The target is an acylphosphatase from the Parcubacteria group.

Target sequence: MKNIVRIRIRITGRVQGVGFRYFVRDAARKYYIKGLVKNNSDGSLEIDAESTRTNILSFIEEIKRGPAFSKVDQCETAVQEKTKGYSAFRVE

Starting nanobody, numbered sequentially along the chain: QVQLQESGGGLVQAGGSLRLSCVASGRITSDYDYVWFRQAPGKERKFVAAILDGETFYAESVKGRFTISRDNAKNTVHLQMNSLKPEDTAVYYCHSGSEDDDDDYWGKGTQVTVSS

Here is the predicted structure of the unmutated complex.
Amino acid sequence: MKNIVRIRIRITGRVQGVGFRYFVRDAARKYYIKGLVKNNSDGSLEIDAESTRTNILSFIEEIKRGPAFSKVDQCETAVQEKTKGYSAFRVE
Amino acid sequence: QVQLQESGGGLVQAGGSLRLSCVASGRITSDYDYVWFRQAPGKERKFVAAILDGETFYAESVKGRFTISRDNAKNTVHLQMNSLKPEDTAVYYCHSGSEDDDDDYWGKGTQVTVSS
Repeated sequence: MKNIVRIRIRITGRVQGVGFRYFVRDAARKYYIKGLVKNNSDGSLEIDAESTRTNILSFIEEIKRGPAFSKVDQCETAVQEKTKGYSAFRVE
Repeated sequence: QVQLQESGGGLVQAGGSLRLSCVASGRITSDYDYVWFRQAPGKERKFVAAILDGETFYAESVKGRFTISRDNAKNTVHLQMNSLKPEDTAVYYCHSGSEDDDDDYWGKGTQVTVSS
């Protein structure tokens, strides 16, 4: 059984209204990520992601690039002590 | 199978520096990841910094002040803490795991106290 990392990610910049949540969902499918993505009221994007270390790293590199017409100013990350055991990746 | 031991904590004045070390021993390989967490009294344990497969990550509150590094030859991870603030006061814990090991490991923690 592989060690699962849970990481919370907050993305700032021009990241709402540009299809970013669906870009994240597609990347999550590609890299076998479970969790969720949502828009925050302050204009940022919030992601809670669980997968193996390798998949998480690849996922983070892709979401830092973002979809067309986005601009990622900051990508804040916080490794979590405990997993939540997500069974799917959801757009909220 | 893996034991982690933190050291380097202590009492320091605000603006000062400390260097924490986490020495790993036992059945350990270069592919182990390291995460520093800290816990202030009455608070939840919170992420500080990590090395995952050679990539470094920092909590926003410590970015630019703290630096995580690894010495694979000595199975040691360091946390260089500069420009310390009273809010950095906490017990700092080292955590490690790898994709090849089903278990993860915690150190006992080392106290850092920053006085104003």

All structures and outcomes here came from computer predictions, not measurements.

## Mutant 1

Changing D to R at position 53 and F to W at position 57, both in CDR2, gave worse predicted binding than the starting baseline. Binder D53 had rested against target R53 and L57, and binder F57 against target L57, I60 and T77. The mutant had no reliable pose; charge repulsion between arginines or a crowded tryptophan could have contributed.

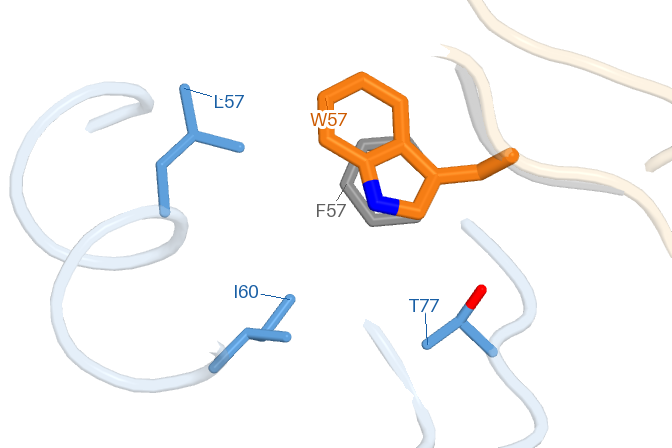
F to W at position 57 on the baseline pose near target L57, I60 and T77, with the old side chain gray, the new orange and the target blue. In every panel, a dashed line is a polar contact in that particular model; some don't hold up in repeat predictions, and the text doesn't count them.

## Mutant 2

With D to L at position 53, T to L at 56 and E to D at 99, the binder was expected to bind worse. In CDR3, E99 had salt-bridged target R53 and hydrogen-bonded to T54, while binder T56 had no consistent partner. Without a dependable pose, no change could be singled out.

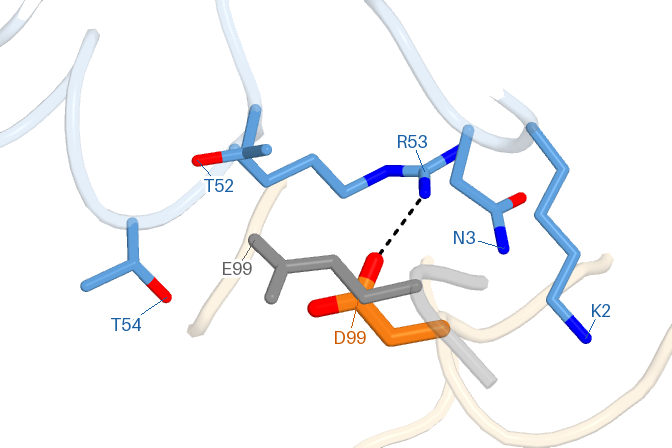
E to D at position 99 near target K2, R53 and T54.

## Mutant 3

D to S at position 33, E to Y at 55 and D to N at 102 left a weaker predicted binder. Its placement was uncertain. Serine could not keep the salt bridge from D33, in CDR1, to target R53, a plausible cost. Binder E55 had touched target L57, and D102 had hydrogen-bonded to the backbone of target M1.

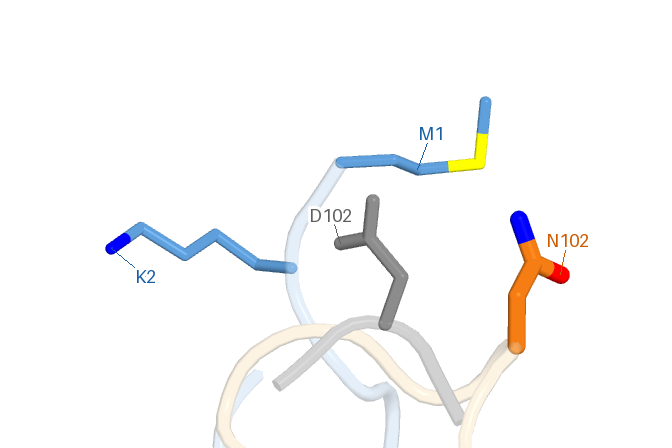
D to N at position 102 on the baseline pose, beside target M1 and K2.

## Mutant 4

Predicted affinity went down with Y to W at position 58 and D to G at 102. Binder Y58 had only grazed target T77. Glycine removed the side chain beside target M1 and may have loosened CDR3, but no clear pose emerged to check this.

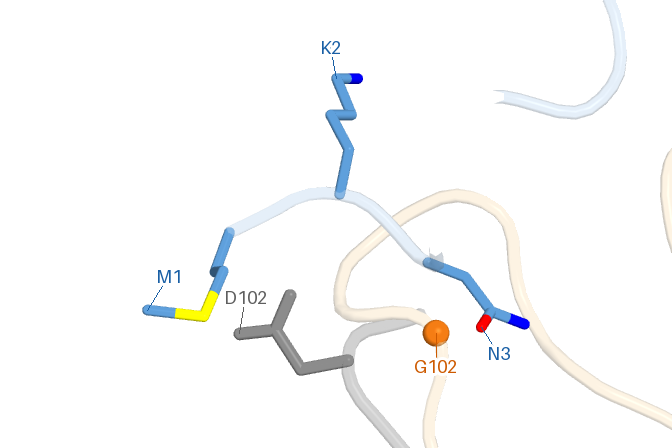
D to G at position 102 on the baseline pose, near target M1, K2 and N3.

## Mutant 5

According to the model, V to N at position 35, F to L at 57 and S to G at 98 likely diminished binding. The mutant was not placed confidently. Binder V35 had sat against V79 on a target strand, a greasy contact that polar asparagine might suit poorly. Binder F57 also lost its ring, while S98 had hardly reached target N3.

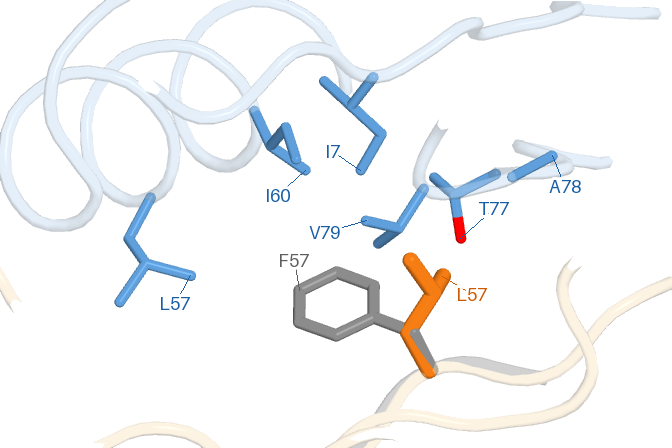
F to L at position 57 on the baseline pose, near target L57, I60 and T77.

## Mutant 6

Against the baseline, D to V at position 53 with E to R at 55 came out worse in the prediction. Both acids had lain against the target helix carrying R53 and L57. The added positive charge may have been unwelcome there, though the pose was unresolved.

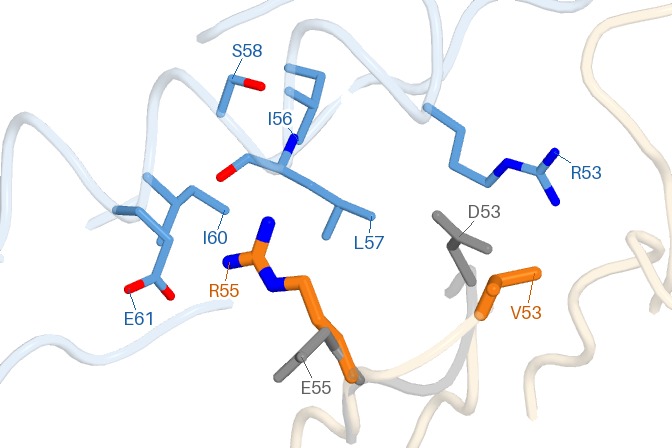
E to R at position 55 and D to V at 53 on the baseline pose, near target R53 and L57.

## Mutant 7

Given V to M at position 35 and E to I at 55, the nanobody was predicted to bind less well. Hydrophobic replacements looked reasonable opposite target V79 and L57, yet no trustworthy pose resulted, and the old contacts did not explain why.

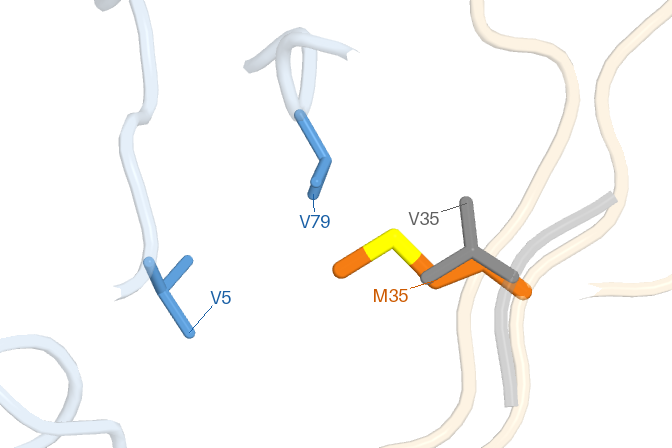
V to M at position 35 on the baseline pose, near target V5 and V79.

## Mutant 8

F to L at position 57 and E to D at 99 made a stronger predicted binder, which became the baseline. The new leucine only brushed target I7, T77 and V79. D99 kept the salt bridge to target R53 but dropped the hydrogen bonds, and binder D31, L52 and D53 lost contacts with that arginine. These thinner contacts did not explain the gain. Both changes had appeared in losing mutants, so their companions evidently mattered.

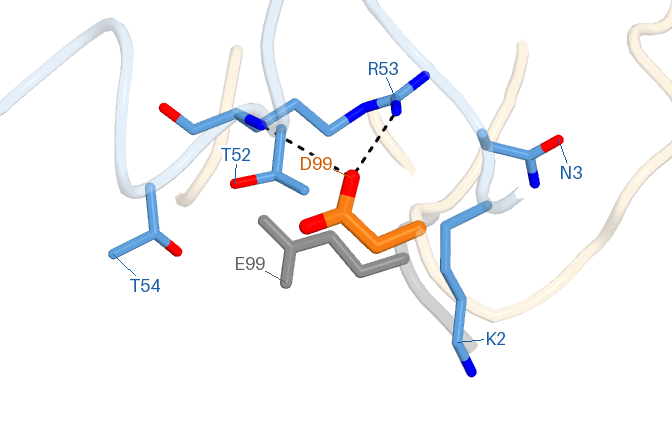
E to D at position 99 among target K2, N3, R53 and T54.

## Mutant 9

Modelled affinity fell sharply with L to R at position 52 and D to Q at 100. Binder L52 had skimmed target V5, I7, L57 and V79, and D100 had skimmed target N3. No firm pose remained, perhaps because that hydrophobic patch offered arginine no partner for its charge.

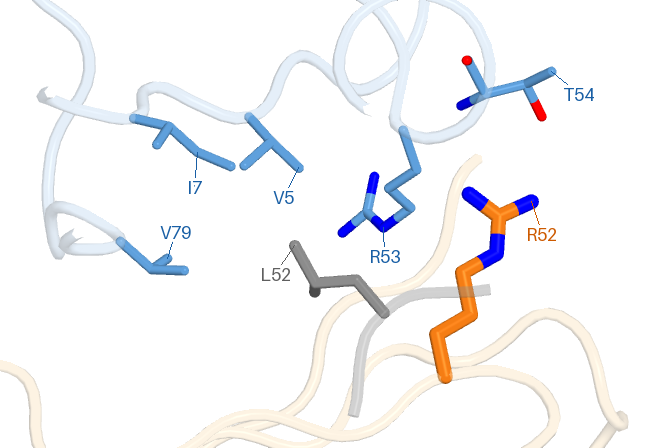
L to R at position 52 on the baseline pose, near target V5, I7, R53 and V79.

## Mutant 10

By the model's account, D to P at position 101 and D to Q at 104 likely enhanced binding greatly, and both were kept. Binder D101 had made a backbone hydrogen bond with target N3; proline instead nestled against K2 and N3. Q104 just reached N3, where the aspartate had no regular contact.

Binder D99 also gained a backbone-to-backbone hydrogen bond with target N3, and D53 a salt bridge with target R53. Proline may have stiffened CDR3 in a useful shape, although the pair also removed two negative charges from an acidic loop.

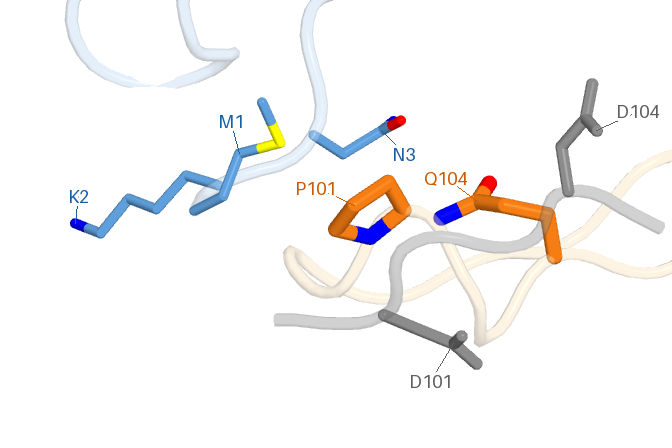
D to P at position 101 and D to Q at 104, beside target M1, K2 and N3.

## Mutant 11

D to W at position 33 with L to Q at 57 was computed to be worse than the baseline. The nanobody adopted a different pose. W33 lay against target V18 and G19, and Q57, formerly a leucine skirting the target's strands, hydrogen-bonded to the backbone of target F69. Losing the D33 salt bridge to target R53 may have weakened the original site.

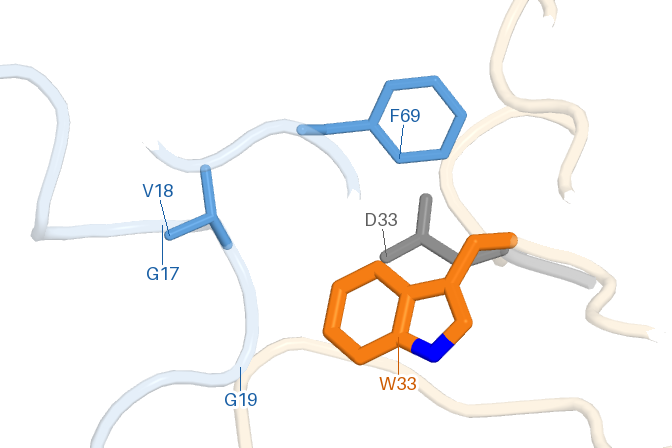
D to W at position 33, with the old binder laid onto the new pose, near target V18, G19 and F69.

## Mutant 12

With L to I at position 52 and P to D at 101, binding was expected to be far worse. Binder L52 had leaned on target R53, and P101 on target K2 and N3. The pose became unreliable, and undoing the proline seemed a likelier cause than swapping leucine for its isomer.

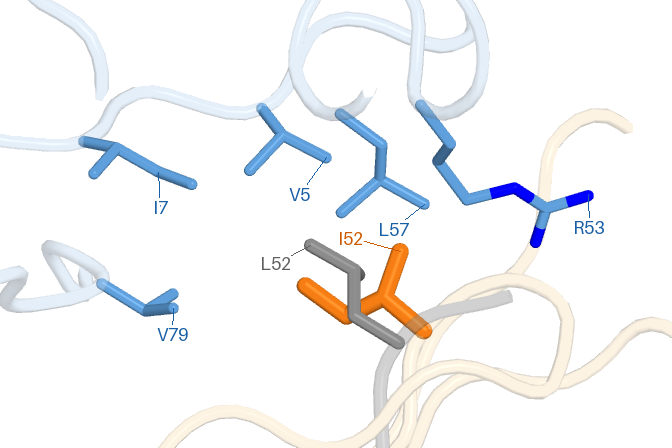
L to I at position 52, near target R53, L57 and V79.

## Mutant 13

L to I at position 52, D to L at 53 and D to Y at 100 yielded a stronger predicted binder and a new baseline. I52 still contacted target R53, which pointed further to the lost proline in mutant 12. Binder L53 traded aspartate's salt bridge and hydrogen bond for packing along target R53, T54 and L57, plausibly suiting the helix's nonpolar atoms. Y100 lightly touched target M1 as well as N3, and binder D31 regained its backbone hydrogen bond to target R53. No change could take sole credit.

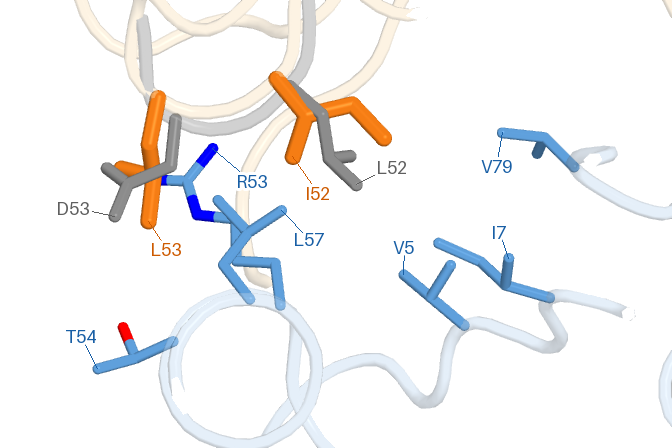
D to L at position 53 and L to I at 52, near target R53, T54 and L57.

## Mutant 14

Predicted affinity dropped steeply with D to Y at position 33, L to N at 57 and D to E at 99. No convincing pose was found. Tyrosine removed the D33 salt bridge to target R53, and asparagine put a polar group near target I7 and V79. Binder D99 had been bridging target K2 and R53, a fit that longer glutamate may have disturbed.

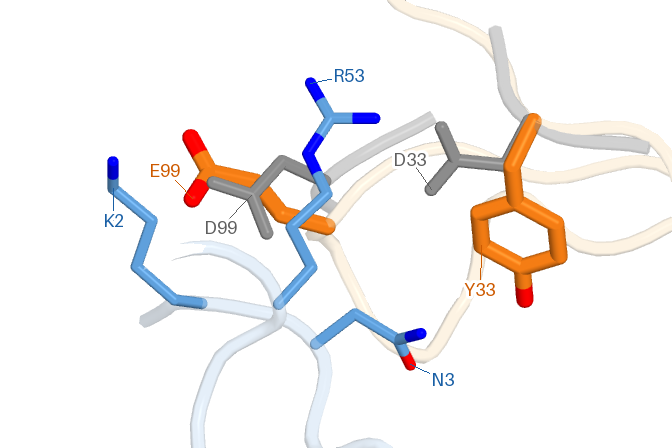
D to E at position 99 and D to Y at 33 on the baseline pose, near target K2, N3 and R53.

## Mutant 15

The model suggested that L to V at position 57, G to A at 97 and D to Y at 99 greatly diminished binding. Binder L57 and G97 had made only marginal contacts, so losing the charge between target K2 and R53 was the main suspect, though the pose was uncertain.

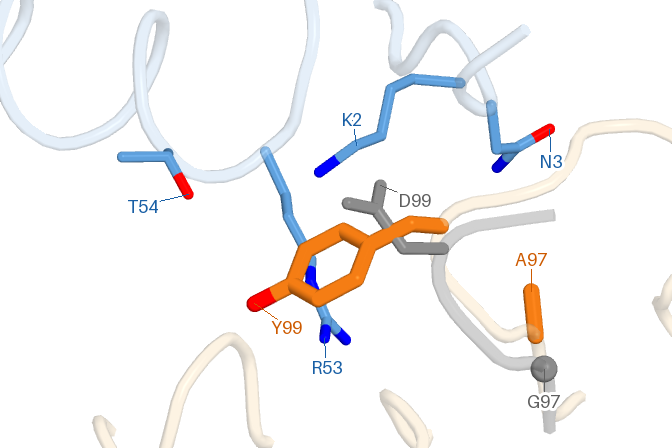
D to Y at position 99 and G to A at 97 on the baseline pose, near target K2, N3 and R53.

## Mutant 16

A to T at position 50 with P to F at 101 was predicted to be far worse than the baseline. Binder A50 had grazed target V79, while P101 had fitted against target M1, K2 and N3. As with aspartate at 101, no reliable pose survived, suggesting that proline's shape mattered, though threonine could have shared the blame.

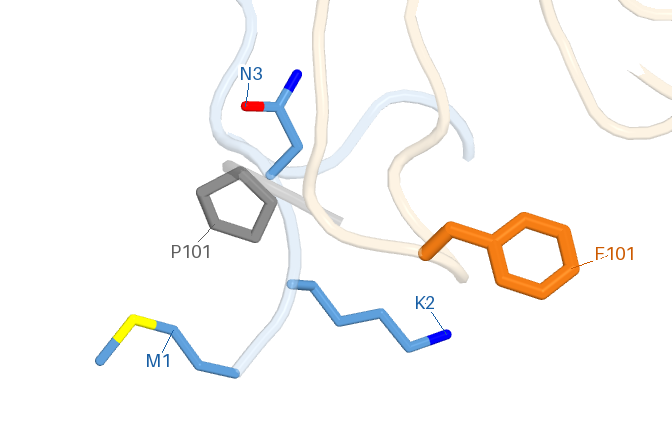
P to F at position 101 on the baseline pose, beside target M1, K2 and N3.

## What the predictions favored

The best design was mutant 13, with a confidently modelled interface and far better predicted binding than the start.

Final sequence: QVQLQESGGGLVQAGGSLRLSCVASGRITSDYDYVWFRQAPGKERKFVAAIILGETLYAESVKGRFTISRDNAKNTVHLQMNSLKPEDTAVYYCHSGSDYPDDQYWGKGTQVTVSS

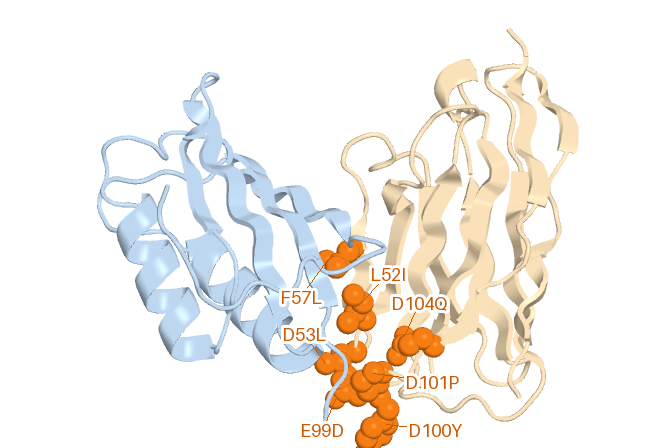
The final complex, with the target pale blue, the binder pale orange and side chains differing from the start as orange spheres.

The predictions favored surrounding target R53 with acids at binder positions 33 and 99, a backbone hydrogen bond from position 31, and aliphatic side chains at 52 and 53. Aspartate at 99 also reached target K2, and proline at 101 fitted the target's N-terminal loop.

Binder V35, F37, F47 and W106 covered the target's stretch from T77 to E81, with binder R45 salt-bridging E81. Those four framework residues were never varied, unlike V35, which fared best unchanged. Leucine served at binder position 57 despite little contact.

Predicted binding suffered in every mutant that removed the acid at 33 or 99, replaced P101 or E55, or put arginine into CDR2. Those looked like the changes to avoid, although each was tested only alongside others.